The target is SixA, a phosphohistidine phosphatase from Myxococcota. The site occupied by the 66-residue minibinder spans helices, loops and part of a strand, and combines nonpolar side chains with both acidic and basic ones.

Target sequence: MRSVKLYVMRHGPAEDNAPTGRDEDRALTPAGRERTRAVARALLAADEAPLTIIASPLVRALQTAEIVAAVTDLEKRVREAKEPGGASGAVEIRREMAPGGDAVGLIRELVQSGRKRAMIVGHEPDLSMLVARLVNRAPEQGMLKSMVVGVKVEPTPADAANGRSASSVSAALRFILDPKSLHWQRD

Starting binder sequence: MTKEEKIINYAVSLFKEPVFTKELPLLMIERLKNTVSKEKLKEKIASNLKSFPPDRREYLKEYLKK

Predicted complex (target, then binder):
Amino acid sequence: MRSVKLYVMRHGPAEDNAPTGRDEDRALTPAGRERTRAVARALLAADEAPLTIIASPLVRALQTAEIVAAVTDLEKRVREAKEPGGASGAVEIRREMAPGGDAVGLIRELVQSGRKRAMIVGHEPDLSMLVARLVNRAPEQGMLKSMVVGVKVEPTPADAANGRSASSVSAALRFILDPKSLHWQRD
Amino acid sequence: MTKEEKIINYAVSLFKEPVFTKELPLLMIERLKNTVSKEKLKEKIASNLKSFPPDRREYLKEYLKK
Repeated sequence: MRSVKLYVMRHGPAEDNAPTGRDEDRALTPAGRERTRAVARALLAADEAPLTIIASPLVRALQTAEIVAAVTDLEKRVREAKEPGGASGAVEIRREMAPGGDAVGLIRELVQSGRKRAMIVGHEPDLSMLVARLVNRAPEQGMLKSMVVGVKVEPTPADAANGRSASSVSAALRFILDPKSLHWQRD
Repeated sequence: MTKEEKIINYAVSLFKEPVFTKELPLLMIERLKNTVSKEKLKEKIASNLKSFPPDRREYLKEYLKK
């Protein structure tokens, strides 16, 4: 049976506007980049660095994911781990992580693919709704920018026997990493 | 500076980021195809090639050939 350590991350602090006038093009602020680096270093130091990183196609989410990949040296770690399930050692872009996307469908794919440690980078309110759906609770003040919520996701016994996602996954909250204090809330 | 030039300069500034995958420049180019002149974007990319991280230069050179 293959469980997945899922890392649910909200993009870092971003500029209010983009010169293009498009929300999807808003980039991280300099402070947002530094906050994301600090979070990524904390993940690495705690042995919570992902082997798969998937991001929304919006610039701020992709920049967030790329910073995590660089700080945790994703390419090298994937190469050394010989990660099953086709991990590339590069950030992957998936529309399921964009606002309104089917993040639950993406999680089912991750479970079926055999990926052990997968980070998904997305947006509020979608991420709070996703976490609440997975573990029946969400961070009390919502997902702060650059916050990471760790979840263990398992296929149901029926799904495991068939090798397919049928209807549900079993999930448990592992931690909430506060991006400002770098405090770990572990239950 | 025109609005088009500001948009092109912004996109190119993102391409200079040292921690970006090659996918971000290509994604941004696709999103801009109906917003800015393809020729002006290519010209600005070409004039900034040496400023981009080395691994990015090759696939942006391929884009310039199209």

Every structure and binding outcome described here comes from computation rather than experiment. Each variant is compared with the working design, the best sequence up to that point.

## R31->L

Binder R31, in helix 2, forms a salt bridge with target D25, lies against E24, and makes backbone-mediated hydrogen bonds with R22 and P57. The R31->L variant is predicted to be less able to bind. No reliable pose emerges, plausibly because leucine cannot replace arginine's polar side-chain interactions.

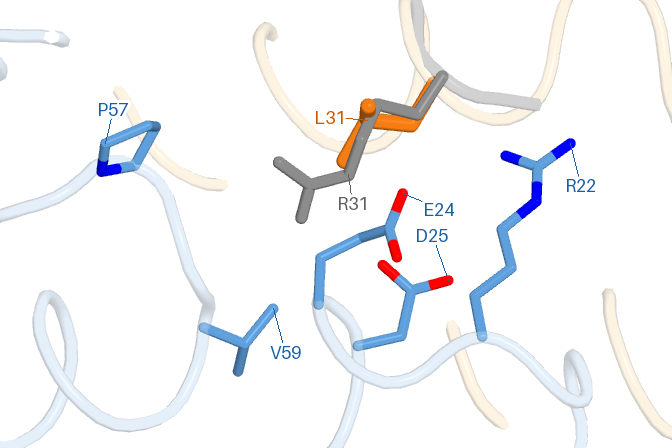
R31->L overlaid on the earlier pose, with the old side chain gray, the new one orange, and target R22, E24, D25, P57 and V59 blue. In every panel, a dashed line is a polar contact in that particular model; the text goes by what most predictions agree on, which may be fewer bonds.

## R31->Q

Glutamine offers a neutral, polar replacement for the arginine paired with target D25. With R31->Q, affinity is expected to decrease. The binder's placement is uncertain, but hydrogen-bonding capacity alone appears insufficient without arginine's charge and reach.

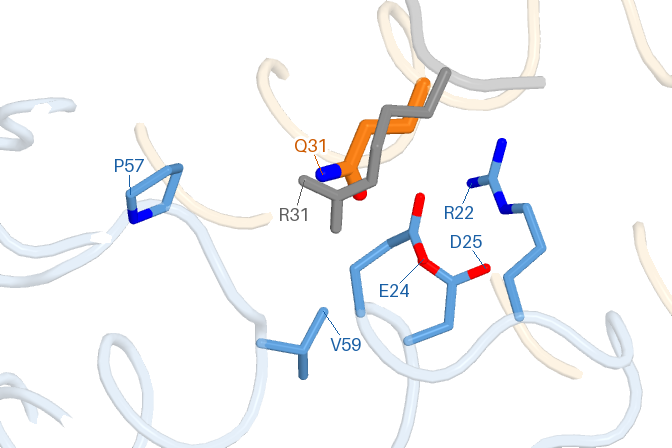
R31->Q with target R22, E24, D25, P57 and V59.

## R31->E

R31->E reverses the charge of the same residue, beside target E24 and D25. The computed result is much weaker binding. No dependable pose is found, although repulsion from these acidic neighbours would explain a larger penalty than either neutral edit incurs. R31 stays.

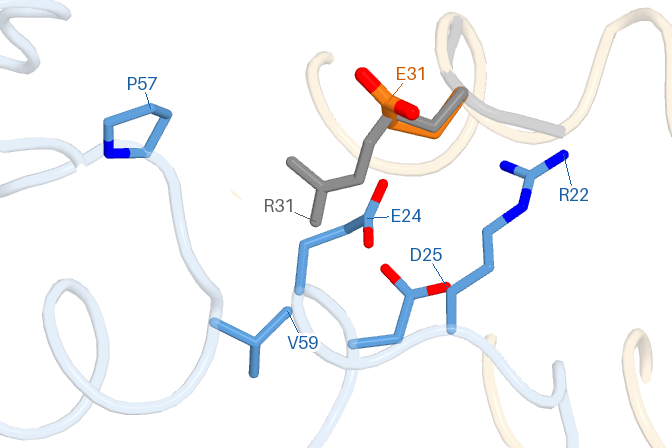
R31->E overlaid on the earlier pose, near target E24, D25 and P57.

## T35->I

T35->I removes the hydroxyl from a binder loop residue that hydrogen-bonds to target R22. It makes little difference to predicted binding. Isoleucine rests against R22, so nonpolar contact may compensate for the lost bond. The working design keeps T35.

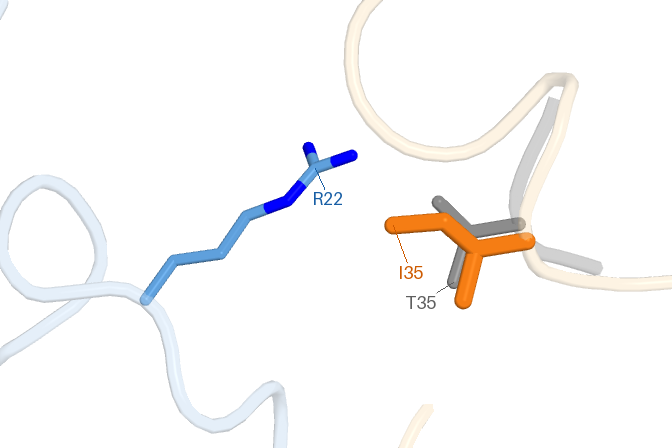
T35->I beside target R22.

## T35->S

T35->S instead retains the hydroxyl and removes a methyl group next to target R22. The modelled interaction is essentially unaffected. Serine preserves the hydrogen bond, suggesting that the methyl is dispensable, but the edit is not adopted.

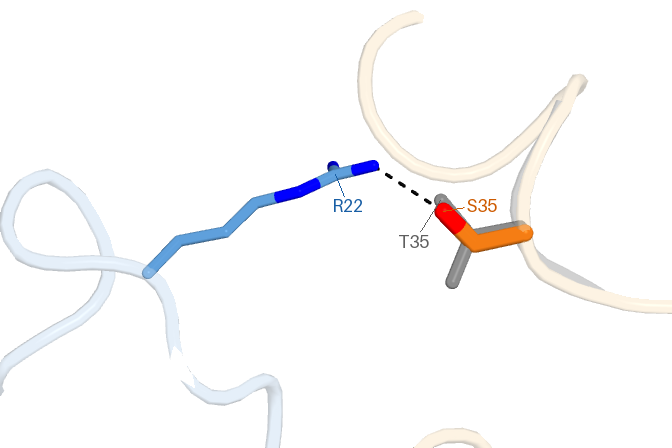
T35->S beside target R22.

## M28->H

Binder M28, in helix 2, lies against target D25. The M28->H variant is predicted to bind far less well and is set aside. It has no trustworthy pose; a rigid, polar ring may fit poorly where flexible methionine sits.

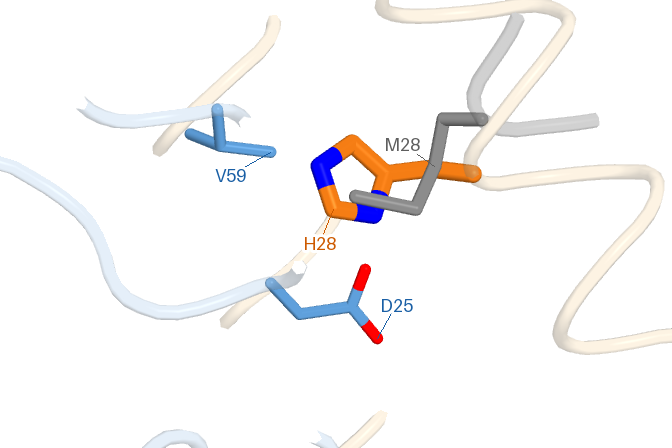
M28->H with target D25 and V59.

## T35->E

An acidic side chain now replaces the threonine hydrogen-bonded to target R22. With T35->E, affinity is expected to stay about level. Glutamate forms a salt bridge with R22, whose benefit may be offset by the cost of shedding water. T35 remains.

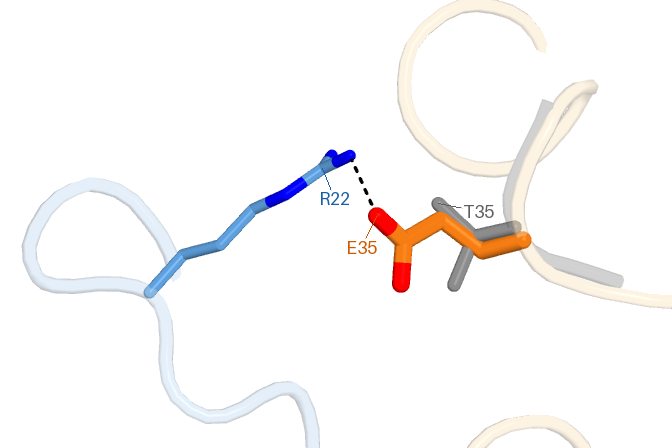
T35->E beside target R22.

## F20->I

F20->I exchanges an aromatic binder loop residue, in contact with target Q63, for a branched aliphatic one. Computed binding is about the same, and the edit is not retained. Isoleucine only grazes target E66, suggesting that the ring's contact brings little net benefit.

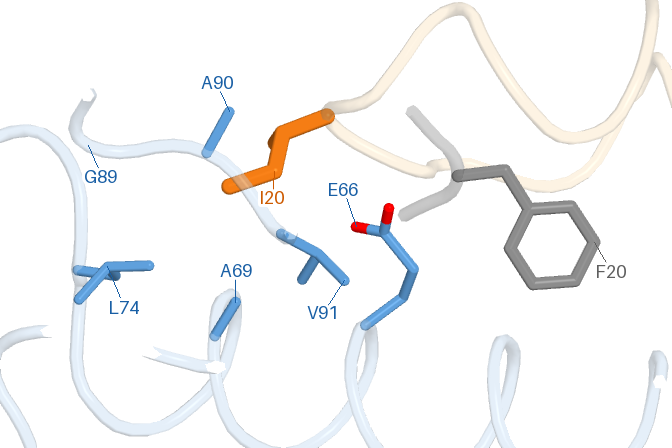
F20->I, with the old binder overlaid on the new pose, near target E66, A69, L74 and V91.

## L27->Y

L27->Y enlarges a helix 2 residue of the binder that rests on target P57. The edit harms predicted binding and is dropped. The pose is unresolved, but tyrosine may be too bulky or polar for leucine's place.

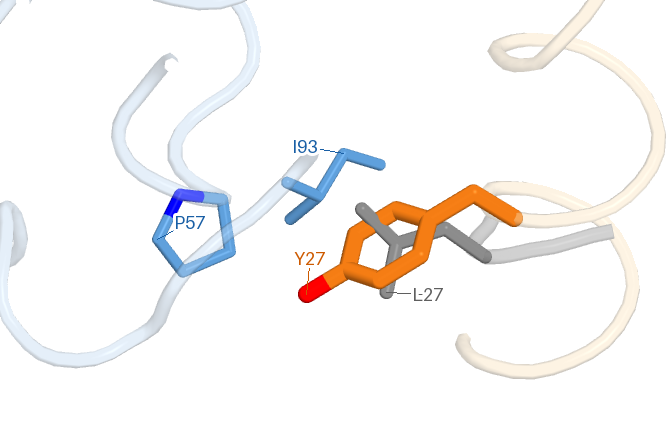
L27->Y with target P57 and I93.

## N34->D

N34->D adds negative charge at a binder loop position with no persistent target contact. The modelled interaction is largely unaffected. Aspartate likewise finds no lasting partner, which probably explains the tolerance, and N34 stays.

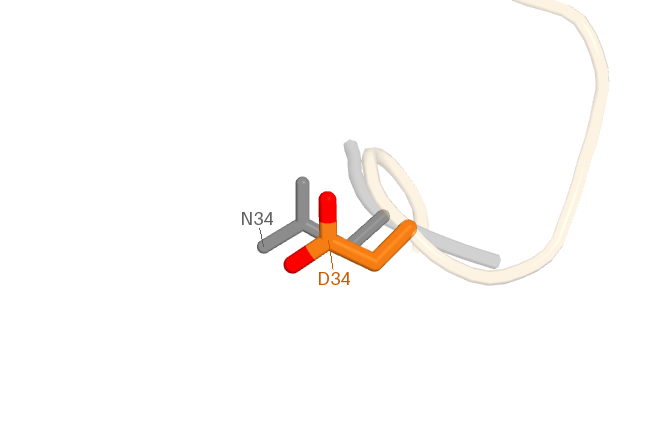
N34->D, with no target residue close enough to draw.

## L32->M

Binder L32, in helix 2, only brushes target T20 and R22. The L32->M variant is predicted to bind about equally well and is not adopted. Methionine keeps a marginal contact with R22, while binder M28 loses its contact with target D25. Similar size and hydrophobicity probably make the exchange tolerable.

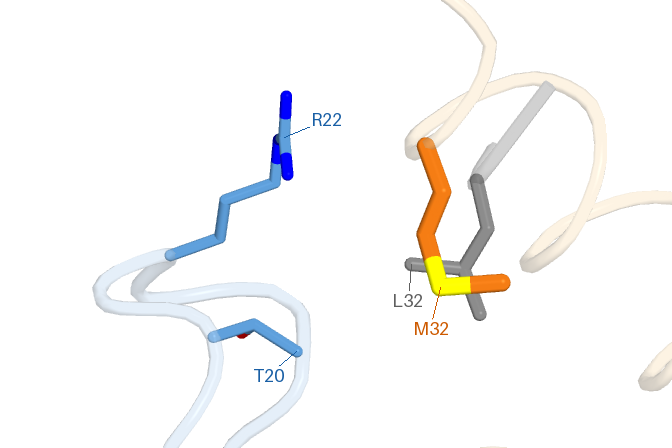
L32->M with target T20 and R22.

## T35->W

Tryptophan places a large ring where binder T35 hydrogen-bonds to target R22. With T35->W, affinity is expected to fall sharply, so T35 is kept. The binder cannot be placed reliably. Since isoleucine, serine and glutamate are all tolerated, bulk is a likelier cause than the missing hydroxyl.

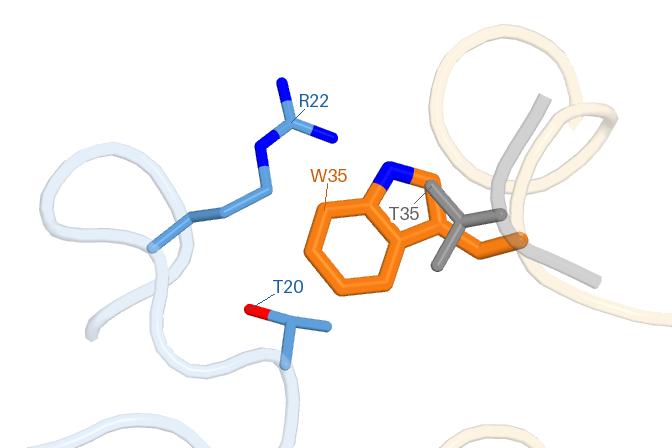
T35->W with target T20 and R22.

## L32->K

L32->K puts a positive charge at the binder position that skims target T20 and R22. Computed binding is far weaker, and the edit is rejected. Without a settled pose the cause is uncertain: lysine may repel R22 or disturb the binder's own hydrophobic packing, both of which methionine would avoid.

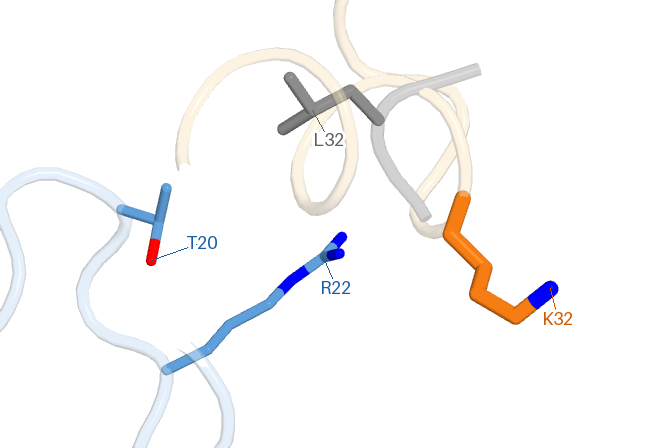
L32->K overlaid on the earlier pose, near target T20 and R22.

## F20->A

F20->A reduces the binder side chain lying against target Q63 to a methyl group. It greatly helps predicted binding and enters the working design. Alanine has no consistent target contact, but binder E23 now meets target L62, and binder R56 forms a salt bridge with target E66. Removing bulk may let the loop and its neighbours settle more favorably, in a way that the larger isoleucine does not.

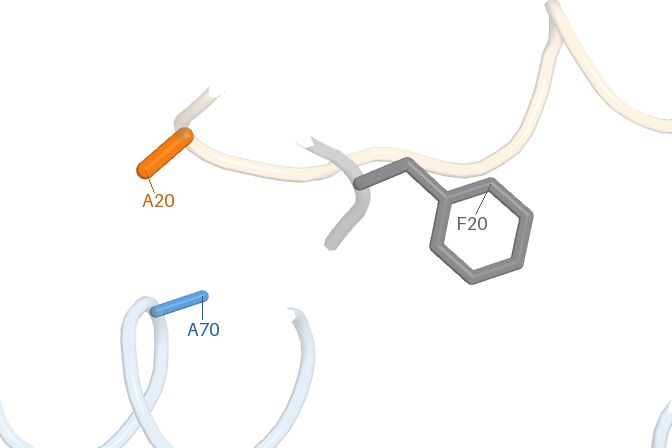
F20->A, with the old binder overlaid on the new pose, near target A70.

## K6->M

K6->M removes the charge from a helix 1 residue of the binder that lightly touches target P19. The modelled interaction suffers badly, and K6 is retained. Methionine makes the same faint contact, so the contacts do not explain the loss.

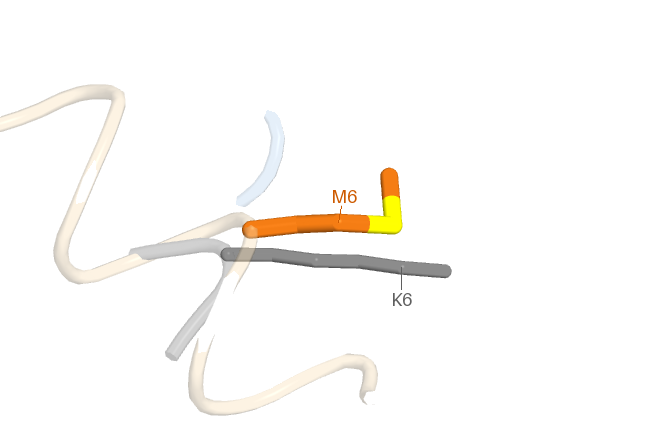
K6->M, with no target residue near enough to show.

## V19->E

In the working design, binder loop residue V19 sits against target E66. The V19->E variant is predicted to be far better able to bind and is carried forward. Glutamate forms a salt bridge with target R37 and lies along I67 and A70, probably supplying a complementary charge while preserving nonpolar contact. Binder T21 gains a backbone hydrogen bond to target E66, whereas binder L24 leaves target V59 and binder R56 loses its salt bridge.

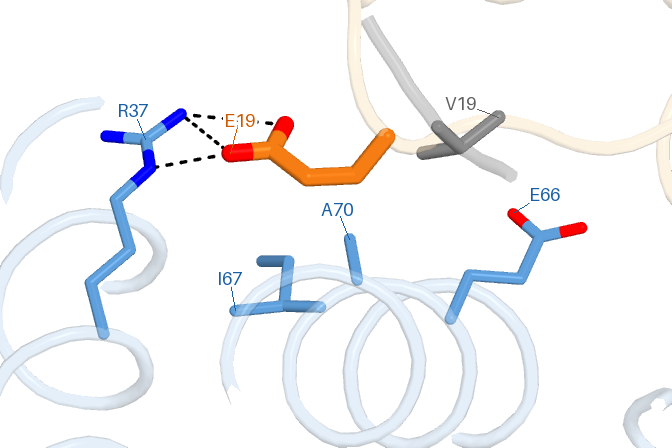
V19->E with target R37, E66, I67 and A70.

## R56->A

Binder R56, in helix 4, now has no stable partner on the target. With R56->A, affinity is expected to increase, and the edit joins the working design. Alanine also makes no regular contact, but binder M28 gains contacts with target D25 and V59 as binder L27 loses one with target L62. The benefit seems indirect, perhaps reflecting a shift in how helix 2 sits.

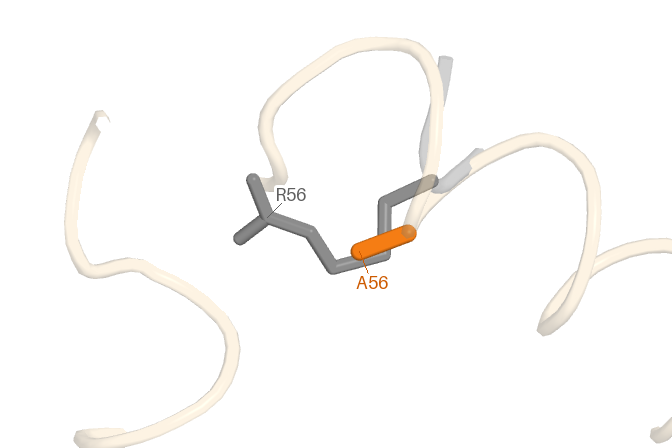
R56->A, with no target residue within drawing range.

## T21->S

T21->S removes a methyl group from a binder loop residue that rests against target E66 and hydrogen-bonds to it through both backbone and side chain. Computed binding is essentially unaltered. Serine preserves all these interactions, suggesting that the methyl adds little. T21 stays.

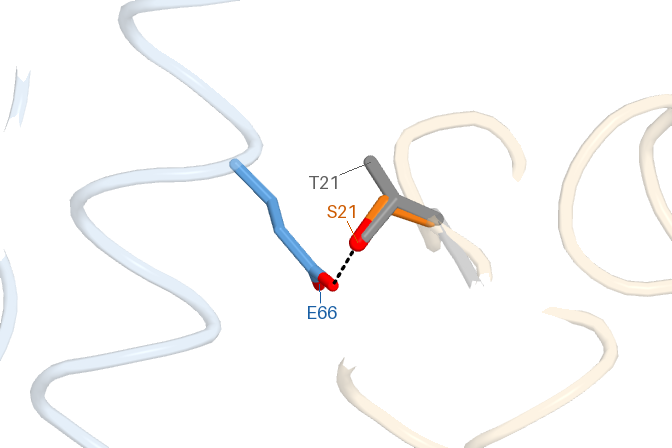
T21->S beside target E66.

## The final design and the target's preferences

The best design overall carries V19->E + F20->A + R56->A. It is predicted to bind far better than the starting sequence, and its interface is modelled with confidence.

Final binder sequence: MTKEEKIINYAVSLFKEPEATKELPLLMIERLKNTVSKEKLKEKIASNLKSFPPDAREYLKEYLKK

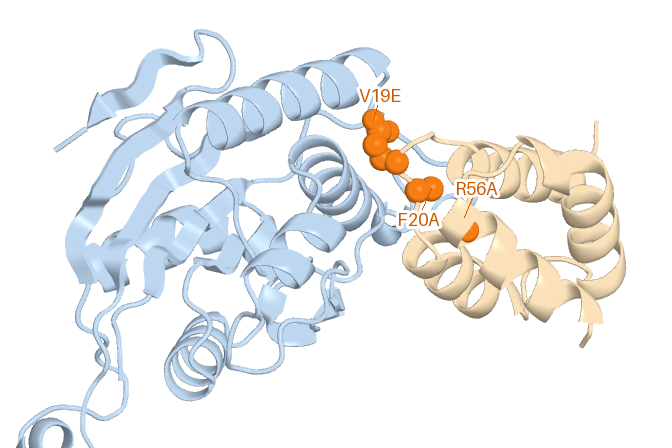
The final complex, with the target pale blue, the binder pale orange, and the side chains changed by V19->E + F20->A + R56->A as orange spheres.

The predictions favor a binder that complements the target's charges, with arginine at position 31 facing target D25 and glutamate at 19 facing target R37. They also favor alanine at 20 and 56, apparently for indirect reasons, and accept either threonine or serine at 21 for hydrogen bonding to target E66. In helix 2, methionine is preferred to histidine at 28, against target D25 and V59, and leucine to tyrosine at 27, while leucine or methionine suits 32.

Other modelled contacts remain untested by edits. Binder I7 and Y10 cover the target loop around P19, with Y10 also hydrogen-bonding to the backbone of target D25 and A27. Binder E17 pairs with target R33, and binder E23 and L24 lie against target L62.

The predictions disfavor replacing binder R31, especially with an acidic residue, as well as lysine at 32 and methionine in place of K6. Position 35, beside target R22, tolerates polar, acidic and aliphatic side chains of modest size, but not tryptophan.